Binding to a Helix-Turn-Helix Regulator: Edits to a Two-Helix Minibinder

The target is a helix-turn-helix transcriptional regulator from Oligoflexus.

Target sequence: MKPDVKVPIAAFSKKYNLSPREQDVLRLMIDRVVNAEDISQKLGISQNTVRIHVKNINNKVGARSKTEILSAFIDFLESYYERILSGGAQEPHQVPT

Starting binder sequence: HRDEEIEKLEEILEMIKKLIEIIRKLIEIVEELIRDEDPDDYERRILDKMLEKLYVMEEILEEEFEILEREIRRIIEKSRQ

This is the structural model for those sequences.
């Protein structure tokens, strides 16, 4: 498990009300495991169950495909890092000296 | 006081580094989807826009990382005088 993806995935999942299993599917997609066969093997569930999770993620995110789910995550990251640079992180020229 | 300031800045630096790593991973995924999945025109346009955003995000964060790293170094050097 990579600690660097854990926080943004959890935040994205909370925003869209993803279940723990839906979050696991999303994590695998971001970790380059994108086809249902490989996801099902990694999670120990059927390919039909994976397709149901993807469909539920699609419905919750407002996406029509796995590519659009990834696009929504990237859009979320764009907002996420902007908060770090302007609101949650100090800008270099604003650091007290 | 200076130690607390440096620790806060190093925490921000670490967050930026981790975000850059995520962005680089996503770039690889999007490039693989473009190369290996033979996307149709609609999906290709989405993938191209995703890749464009990722490259911009990576560039901005790498620049911010370098700026912040230099500021930390400057603060340390100033405190040693």
């Amino acid at each position: 498990m990579k600690p660097d993806v854990k926080v943004p995935i959890a935040a994205f999942s909370k925003k869209y009300n993803l279940s723990p299993r839906e979050q696991d599917v999303l994590r695998l997609m971001i970790d380059r495991v994108v086809n249902a066969e490989d996801i099902s093997q990694k999670l120990g569930i059927s390919q039909n169950t994976v397709r149901i999770h993807v469909k539920n993620i699609n419905n919750k995110v407002g996406a029509r495909s796995k590519t659009e789910i990834l696009s929504a995550f990237i859009d979320f990251l764009e907002s996420y890092y902007e908060r770090i640079l302007s609101g949650g992180a100090q800008e270099p020229h604003q650091v007290p000296t | 006081h200076r130690d607390e300031e440096i620790e806060k800045l190093e925490e921000i630096l670490e967050m930026i580094k981790k975000l850059i790593e995520i962005i680089r991973k996503l770039i690889e995924i999007v490039e693989e989807l473009i190369r290996d999945e033979d996307p149709d025109d609609y999906e290709r346009r989405i993938l191209d826009k995703m890749l464009e955003k990722l490259y911009v995000m990576e560039e901005i964060l790498e620049e911010e990382f370098e700026i912040l790293e230099r500021e930390i170094r400057r603060i340390i050097e100033k405190s040693r005088q």

The structures came from a prediction model and each effect from comparing the interfaces it predicted, so everything below is computed and nothing was measured.

Once H to S at position 1 was in the sequence, affinity was predicted to be about unchanged. This residue sits in the loop at the start of the binder. H1 had no steady contact with the target, and neither did S1. A swap between two side chains that both miss the target probably has little to act on. The starting design remained the template.

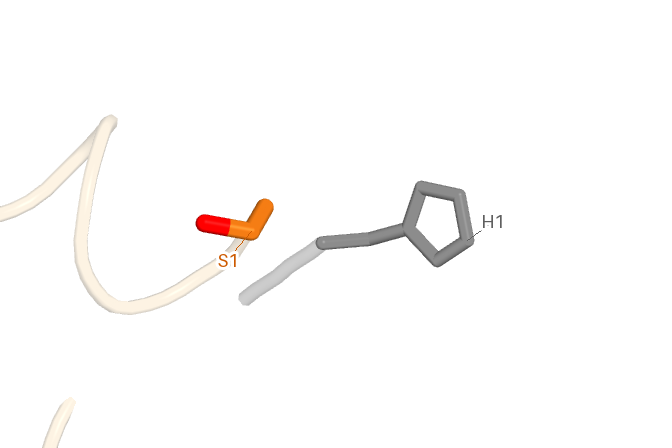
Close-up of H to S at position 1, with the old side chain in gray and the new one in orange; target residues would be blue, but none is close enough to be drawn. Only one of the repeated predictions is pictured each time, with dashes for its possible hydrogen bonds; some don't hold up in repeat predictions, and the text doesn't count them.

Scoring L to Y at position 9 suggested about the same binding to the target. Position 9 is early in the binder's helix 1. Neither L9 nor the larger, aromatic Y9 made a steady contact with the target, so the extra size and the hydroxyl probably went unused. The template did not change.

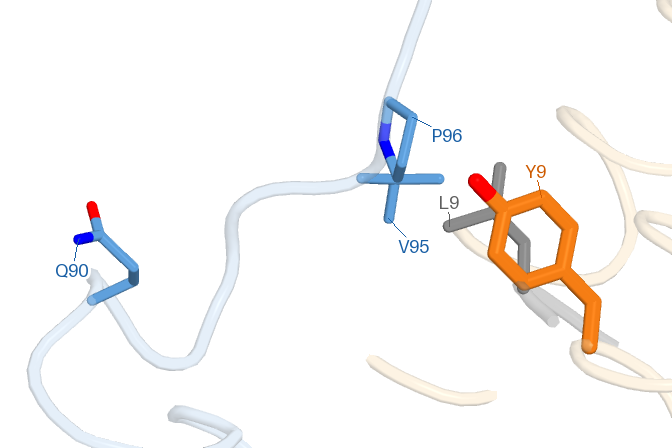
Close-up of L to Y at position 9, with target residues Q90, V95 and P96.

L to F at position 47, M to L at position 57 and I to E at position 60: a much worse binder, by prediction. All three positions are in the binder's helix 2. F47 still packed against the target's T67, as L47 had. M57 had covered the target's L77, E78 and Y81, while L57 kept only E78. I60 had lightly touched Y81 and L85; E60 packed on Y81, and its backbone hydrogen-bonded to that residue. Elsewhere, the binder's E43 lost its contacts with T67, and K53 lost a salt bridge with E78. Part of the cost may be the charge placed at 60, beside apolar surface, but the three edits were not separated. The starting design stayed the template.

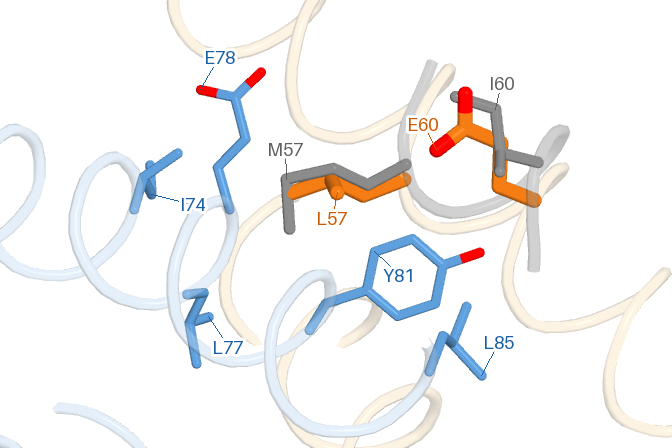
Close-up of M to L at position 57 and I to E at position 60, with target residues I74, L77, E78, Y81 and L85.

With L to F at position 61, binding was predicted to hold steady. L61, in helix 2, packed on the target's Y81, and F61 did the same. Around it, the binder's E64 gained a contact with Y81 while M57 lost one. Both side chains are apolar, which probably explains why either was tolerated here. The template was kept as it was.

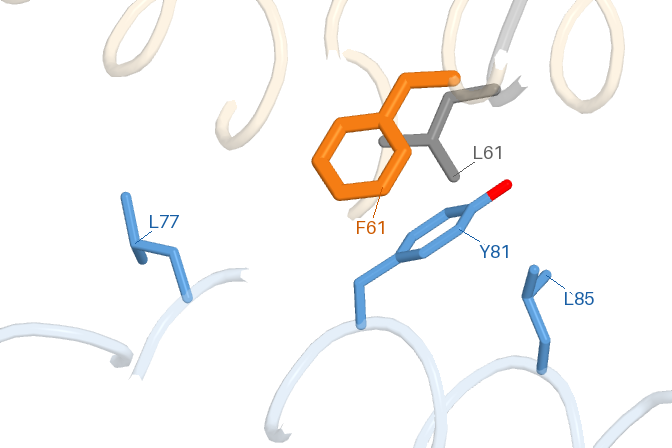
Close-up of L to F at position 61, with target residues L77, Y81 and L85.

The thing to know about I to F at position 22, I to A at position 46 and M to K at position 50 is that together they were predicted to weaken the interaction with the target severely. In the template, I22 of helix 1 packed on the target's D4, V5 and P8. In helix 2, I46 packed on T67 and E68, and M50 on L70, S71 and I74. The model could not place the edited design with confidence, so there are no new contacts to read. A46 is much smaller than I46, and K50 puts a charge where M50 met apolar L70 and I74, so lost apolar packing is a likely cause. The starting design carried on as the template.

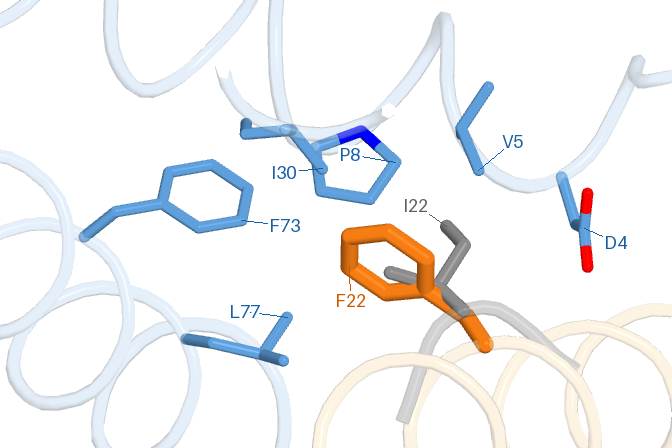
Close-up of I to F at position 22, with target residues D4, V5, P8, I30, F73 and L77.

Once K to R at position 25 was in the sequence, affinity was predicted to be about the same. K25, in helix 1, made a salt bridge with the target's D31 but also sat near K2, a like charge. R25 kept the salt bridge and packed on D31 and R32, while the binder's I22 lost its contact with P8. R and K are both positively charged, so the electrostatics probably changed little. The template stood.

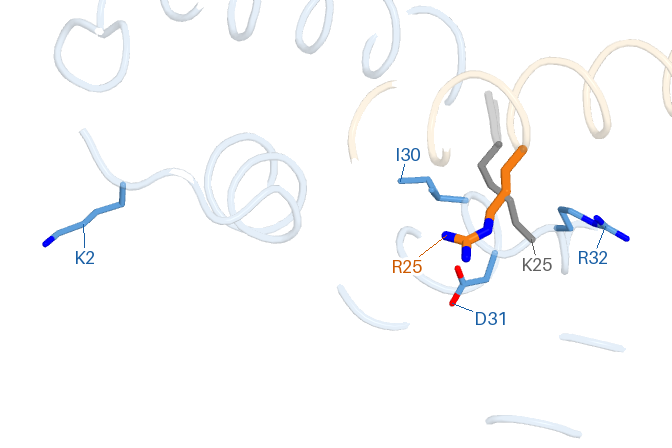
Close-up of K to R at position 25, with target residues K2, I30, D31 and R32.

Scoring E to Y at position 5, I to V at position 12 and K to R at position 18 suggested roughly unchanged binding to the target. All three lie in helix 1. E5 had only grazed the target's V95 and P96, and Y5 had no steady contact. I12 had none, and V12 just brushed I84. K18 had packed on D4, whereas R18 made only slight contact with it. Most of these contacts were weak before and after, which may be why the total hardly moved. The starting design was still the template.

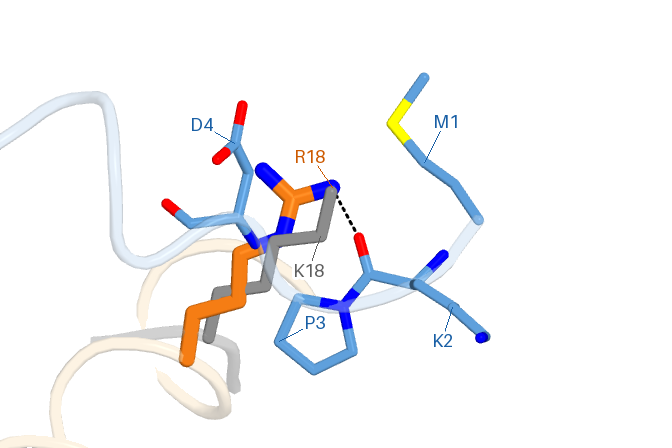
Close-up of K to R at position 18, with target residues M1, K2, P3 and D4.

L to V at position 26, E to S at position 43 and M to V at position 57: a much worse binder, as predicted. In the template, L26 of helix 1 packed on the target's I30 and F73. In helix 2, E43 hydrogen-bonded to S65 and T67, and M57 packed on L77, E78 and Y81. No reliable placement came out for the edited design, so its contacts cannot be compared. All three new side chains are smaller, and lost reach is a plausible reason, though the edits cannot be told apart. The template did not move.

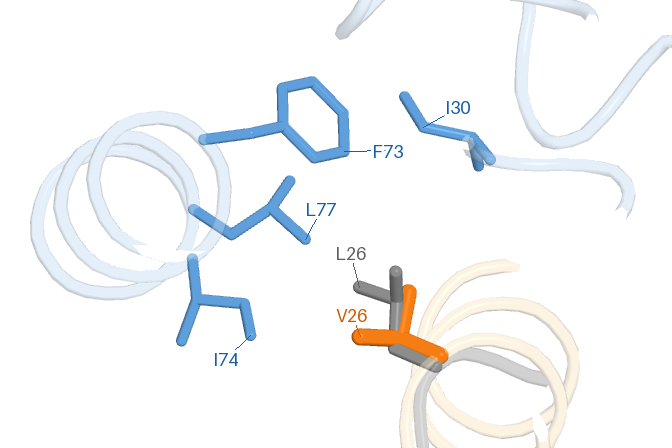
Close-up of L to V at position 26, laid onto the earlier design's pose, with target residues I30, F73, I74 and L77.

With K to Q at position 25, binding was predicted to improve. K25 had paired with the target's D31 while lying close to K2. Q25 gave up that salt bridge, packed on P3 and R32, and used its side chain to hydrogen-bond to the backbone of I30. Nearby, the binder's K18 gained a salt bridge with D4, and E21 and I22 both gained contacts with P3. Q is polar but uncharged, so it probably bonds here without the repulsion from K2. Q25 was carried forward, and this design became the template.

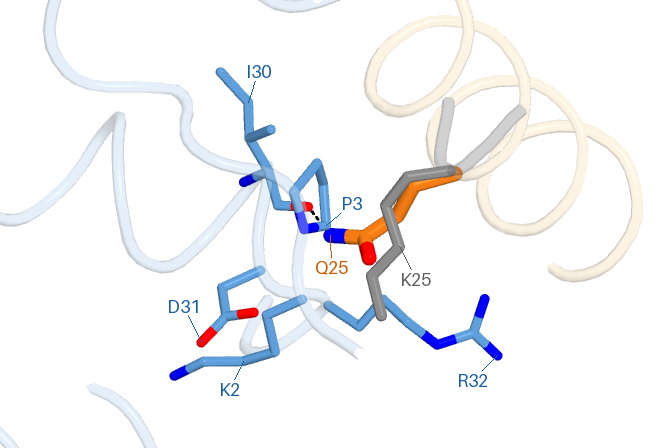
Close-up of K to Q at position 25, with target residues K2, P3, I30, D31 and R32.

The thing to know about M to V at position 57, L to E at position 61 and E to R at position 64 is that together they were predicted to weaken the interaction with the target. All are in helix 2. M57 had packed on the target's L77, E78 and Y81, and V57 kept only E78. L61 had packed on Y81; E61 instead lay near E82, a like charge. E64 had packed on L85, while R64 formed a salt bridge with E82. The binder's E43 gained a hydrogen bond to S65, but K18 lost D4 and L19 lost Y80. The new salt bridge probably did not repay the lost apolar packing. The template with Q25 was retained.

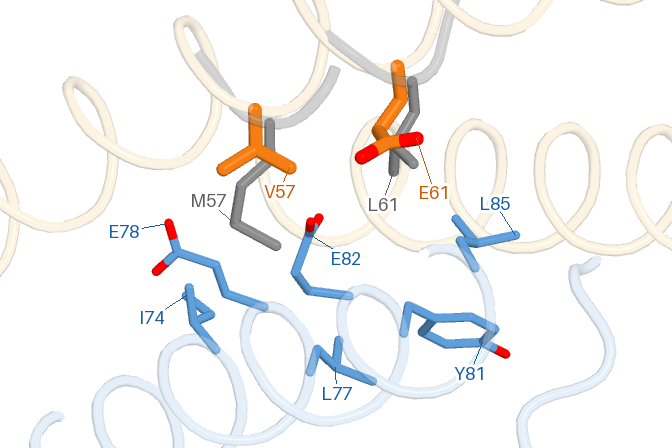
Close-up of M to V at position 57 and L to E at position 61, with target residues I74, L77, E78, Y81, E82 and L85.

Once I to E at position 29 was in the sequence, affinity was predicted to be lower. I29, in helix 1, packed on the target's I30 and R32. E29 made a salt bridge with K66 and packed on L70 instead. The binder's K18 also lost its contacts with D4, and E21 lost P3. This was a single edit, so the drop belongs to it: a charge in place of an apolar side chain probably cost more than the salt bridge returned. The template kept I29.

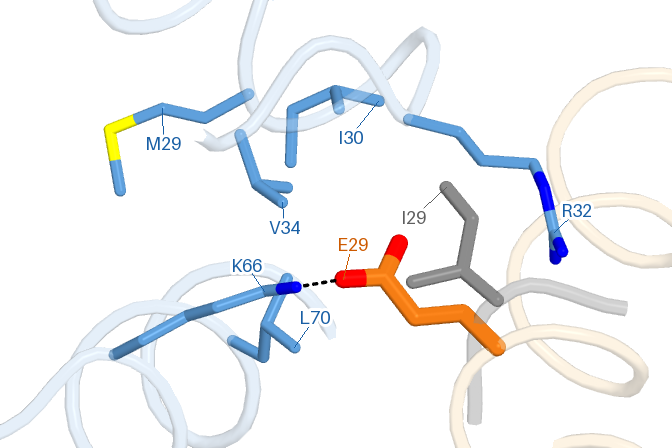
Close-up of I to E at position 29, with target residues M29, I30, R32, V34, K66 and L70.

Scoring I to L at position 12 suggested little change in binding to the target. In the current template, I12 of helix 1 packed on the target's G88, while L12 only grazed I84. The binder's K18 no longer packed on D4, nor E21 on P3. These losses would suggest a weaker design, so the contacts do not explain the result. The template was unaltered.

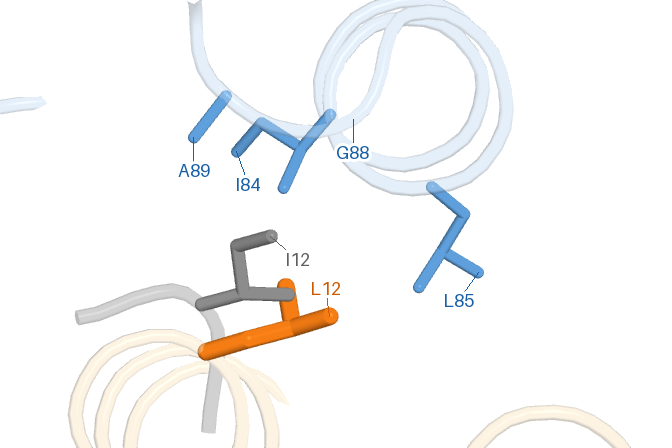
Close-up of I to L at position 12, with target residues I84, L85, G88 and A89.

E to L at position 21: essentially no change in binding, by prediction. E21, in helix 1, packed on the target's P3, and L21 had no steady contact. The binder's L19 gained a contact with I84, which may have offset the loss. E21 stayed in the template.

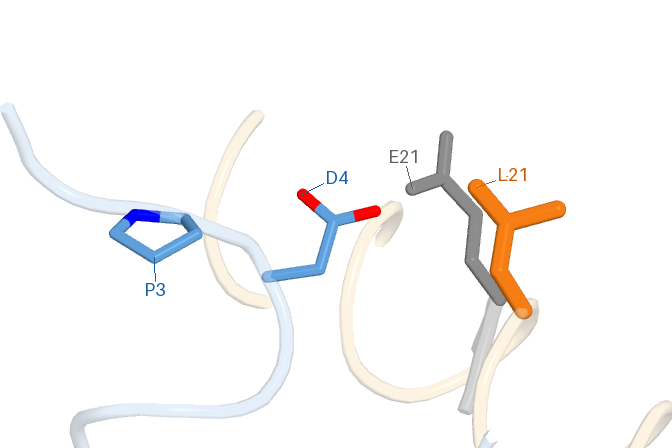
Close-up of E to L at position 21, with target residues P3 and D4.

With E to K at position 21, I to M at position 22 and I to V at position 29, binding was predicted to hold about steady. All three are in helix 1. K21 lost E21's contact with the target's P3. I22 had packed on P3, V5 and P8; M22 kept P8 and added I9, F73 and L77. V29 held on to R32 but lost I30. The binder's I12, K18 and L19 each lost a contact as well. M and V are both apolar, like the I they replaced, which may have limited the damage. The template was left alone.

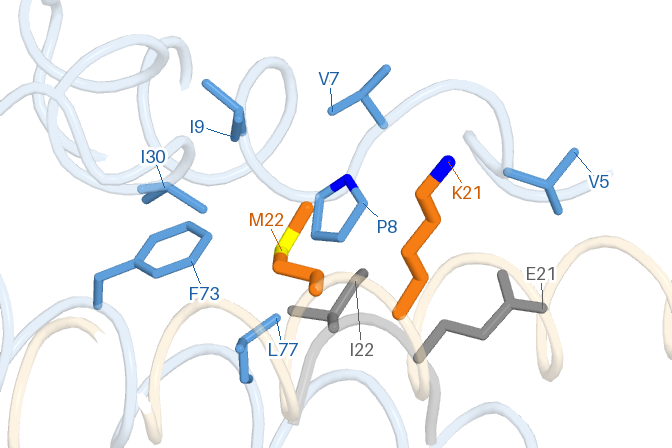
Close-up of I to M at position 22 and E to K at position 21, with target residues V5, V7, P8, I9, I30, F73 and L77.

The thing to know about L to F at position 26, L to Y at position 54 and L to Q at position 61 is that the set was predicted to weaken the interaction with the target greatly. L26, in helix 1, had packed on the target's I30 and F73. L54 and L61, in helix 2, had packed on I74 and Y81. The predicted placement was too uncertain to yield new contacts. Two larger aromatic rings and a polar Q replaced three mid-sized apolar side chains, and a poorer fit is the likely reason, though no single edit can be blamed. The template persisted.

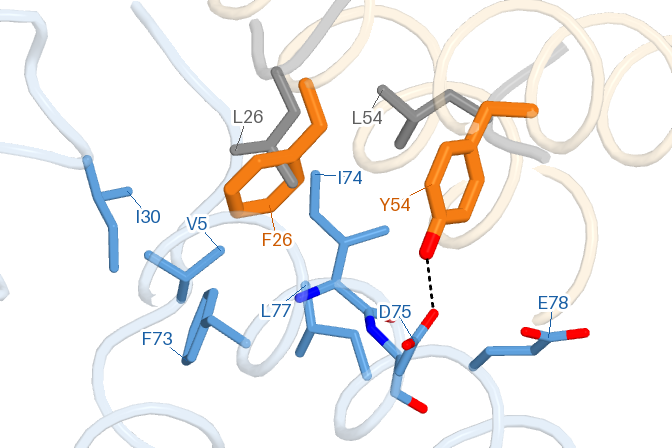
Close-up of L to F at position 26 and L to Y at position 54, with target residues V5, I30, F73, I74, D75, L77 and E78.

Once K to N at position 18, L to Y at position 19 and E to R at position 71 were in the sequence, affinity was predicted to be higher. K18, in helix 1, had packed on the target's D4 and formed a salt bridge with it. N18 packed on P3 and D4, and its side chain hydrogen-bonded to D4's backbone. Its neighbor L19 had packed on Y80 and Y81; Y19 covered P8, Y80, Y81 and I84 and hydrogen-bonded to Y80. In helix 2, E71 had no steady contact, and R71 only skimmed E91. The binder's I22 lost P8. An aromatic side chain with a hydroxyl probably suits the tyrosines facing position 19, but the edits were not tested apart. All three were carried forward alongside Q25 in a new template.

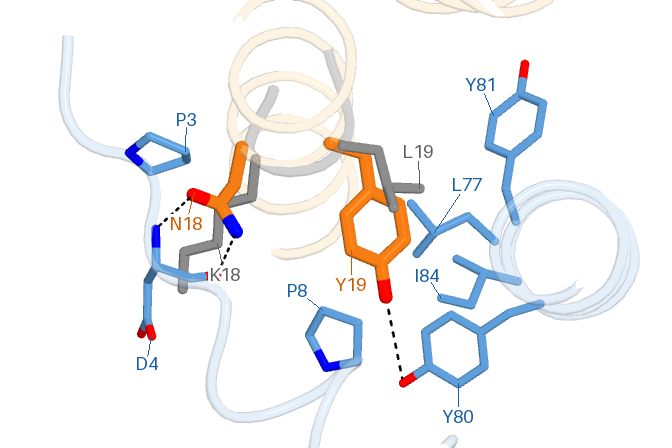
Close-up of L to Y at position 19 and K to N at position 18, with target residues P3, D4, P8, L77, Y80, Y81 and I84.

Scoring I to F at position 22, Q to N at position 25 and L to F at position 68 suggested much poorer binding to the target. I22 had packed on the target's P3 and V5; F22 kept V5 and added I30, F73 and L77. Q25 had packed on P3 and bonded to I30's backbone, but N25 merely grazed R32. In helix 2, position 68 had no steady contact either way. The binder's I23 gained Y81, while N18 lost D4 and Y19 lost Y80. N is shorter than Q, which may be why the bond to I30 was lost. The template held its place.

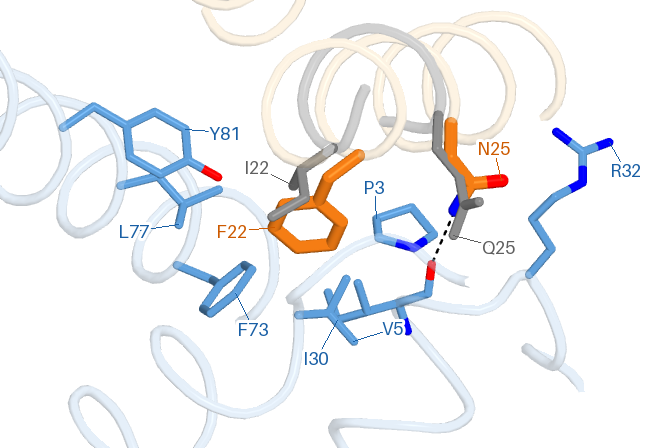
Close-up of I to F at position 22 and Q to N at position 25, with target residues P3, V5, I30, R32, F73, L77 and Y81.

M to A at position 15, E to L at position 21 and I to F at position 22: a much worse binder, by prediction. All three are in helix 1. M15 had packed on the target's I84, and the small A15 did not reach it. L21 packed on P3, as E21 had. F22 kept P3 and V5 and added F73 and L77. Meanwhile the binder's N18 lost its contacts with D4, and Q25 its hydrogen bond to I30. The bulkier F22 may have disturbed these neighbors, though the edits came as a set. The template was unchanged.

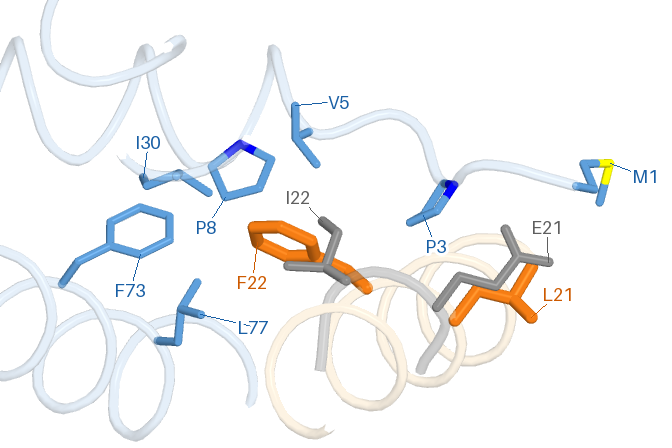
Close-up of I to F at position 22 and E to L at position 21, with target residues M1, P3, V5, P8, I30, F73 and L77.

The overall best was therefore the design carrying N18, Y19, Q25 and R71, predicted to bind better than the starting design.

Final binder sequence: HRDEEIEKLEEILEMIKNYIEIIRQLIEIVEELIRDEDPDDYERRILDKMLEKLYVMEEILEEEFEILERRIRRIIEKSRQ

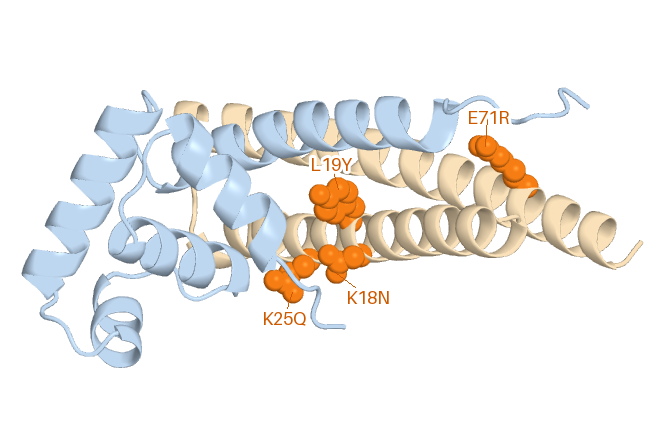
The whole final complex, with the target in pale blue, the binder in pale orange and the side chains that differ from the start as orange spheres.

What does this target want from a binder? The predictions favor two helices with different jobs. On helix 1, position 25 favors a neutral, polar side chain long enough to bond to the target's I30 backbone: Q improved on K, R did not, and N appeared only in a set that failed. Positions 18 and 19 favor N near D4 and Y against Y80 and Y81, although that pair was tested only together and with R71. Position 29 favors an apolar side chain, since E alone weakened the prediction. Position 22 seems to want I. M was tolerated in a set, but F was present in three sets that all fell sharply, despite gaining apolar contacts in two of them.

On helix 2, positions 46, 50, 54, 57 and 61 form an apolar stripe against T67, L70, I74, L77 and Y81. The predictions favor keeping it apolar and well filled. F was accepted at 61, while E and Q there came only in sets that lost. M57 is best left alone, because L and V appeared only in losing sets. What to avoid, then, is charge on the apolar stripe or at position 29, and F at position 22. The grouped edits leave individual blame open. Positions 1 and 9, which lacked steady target contact, made little difference.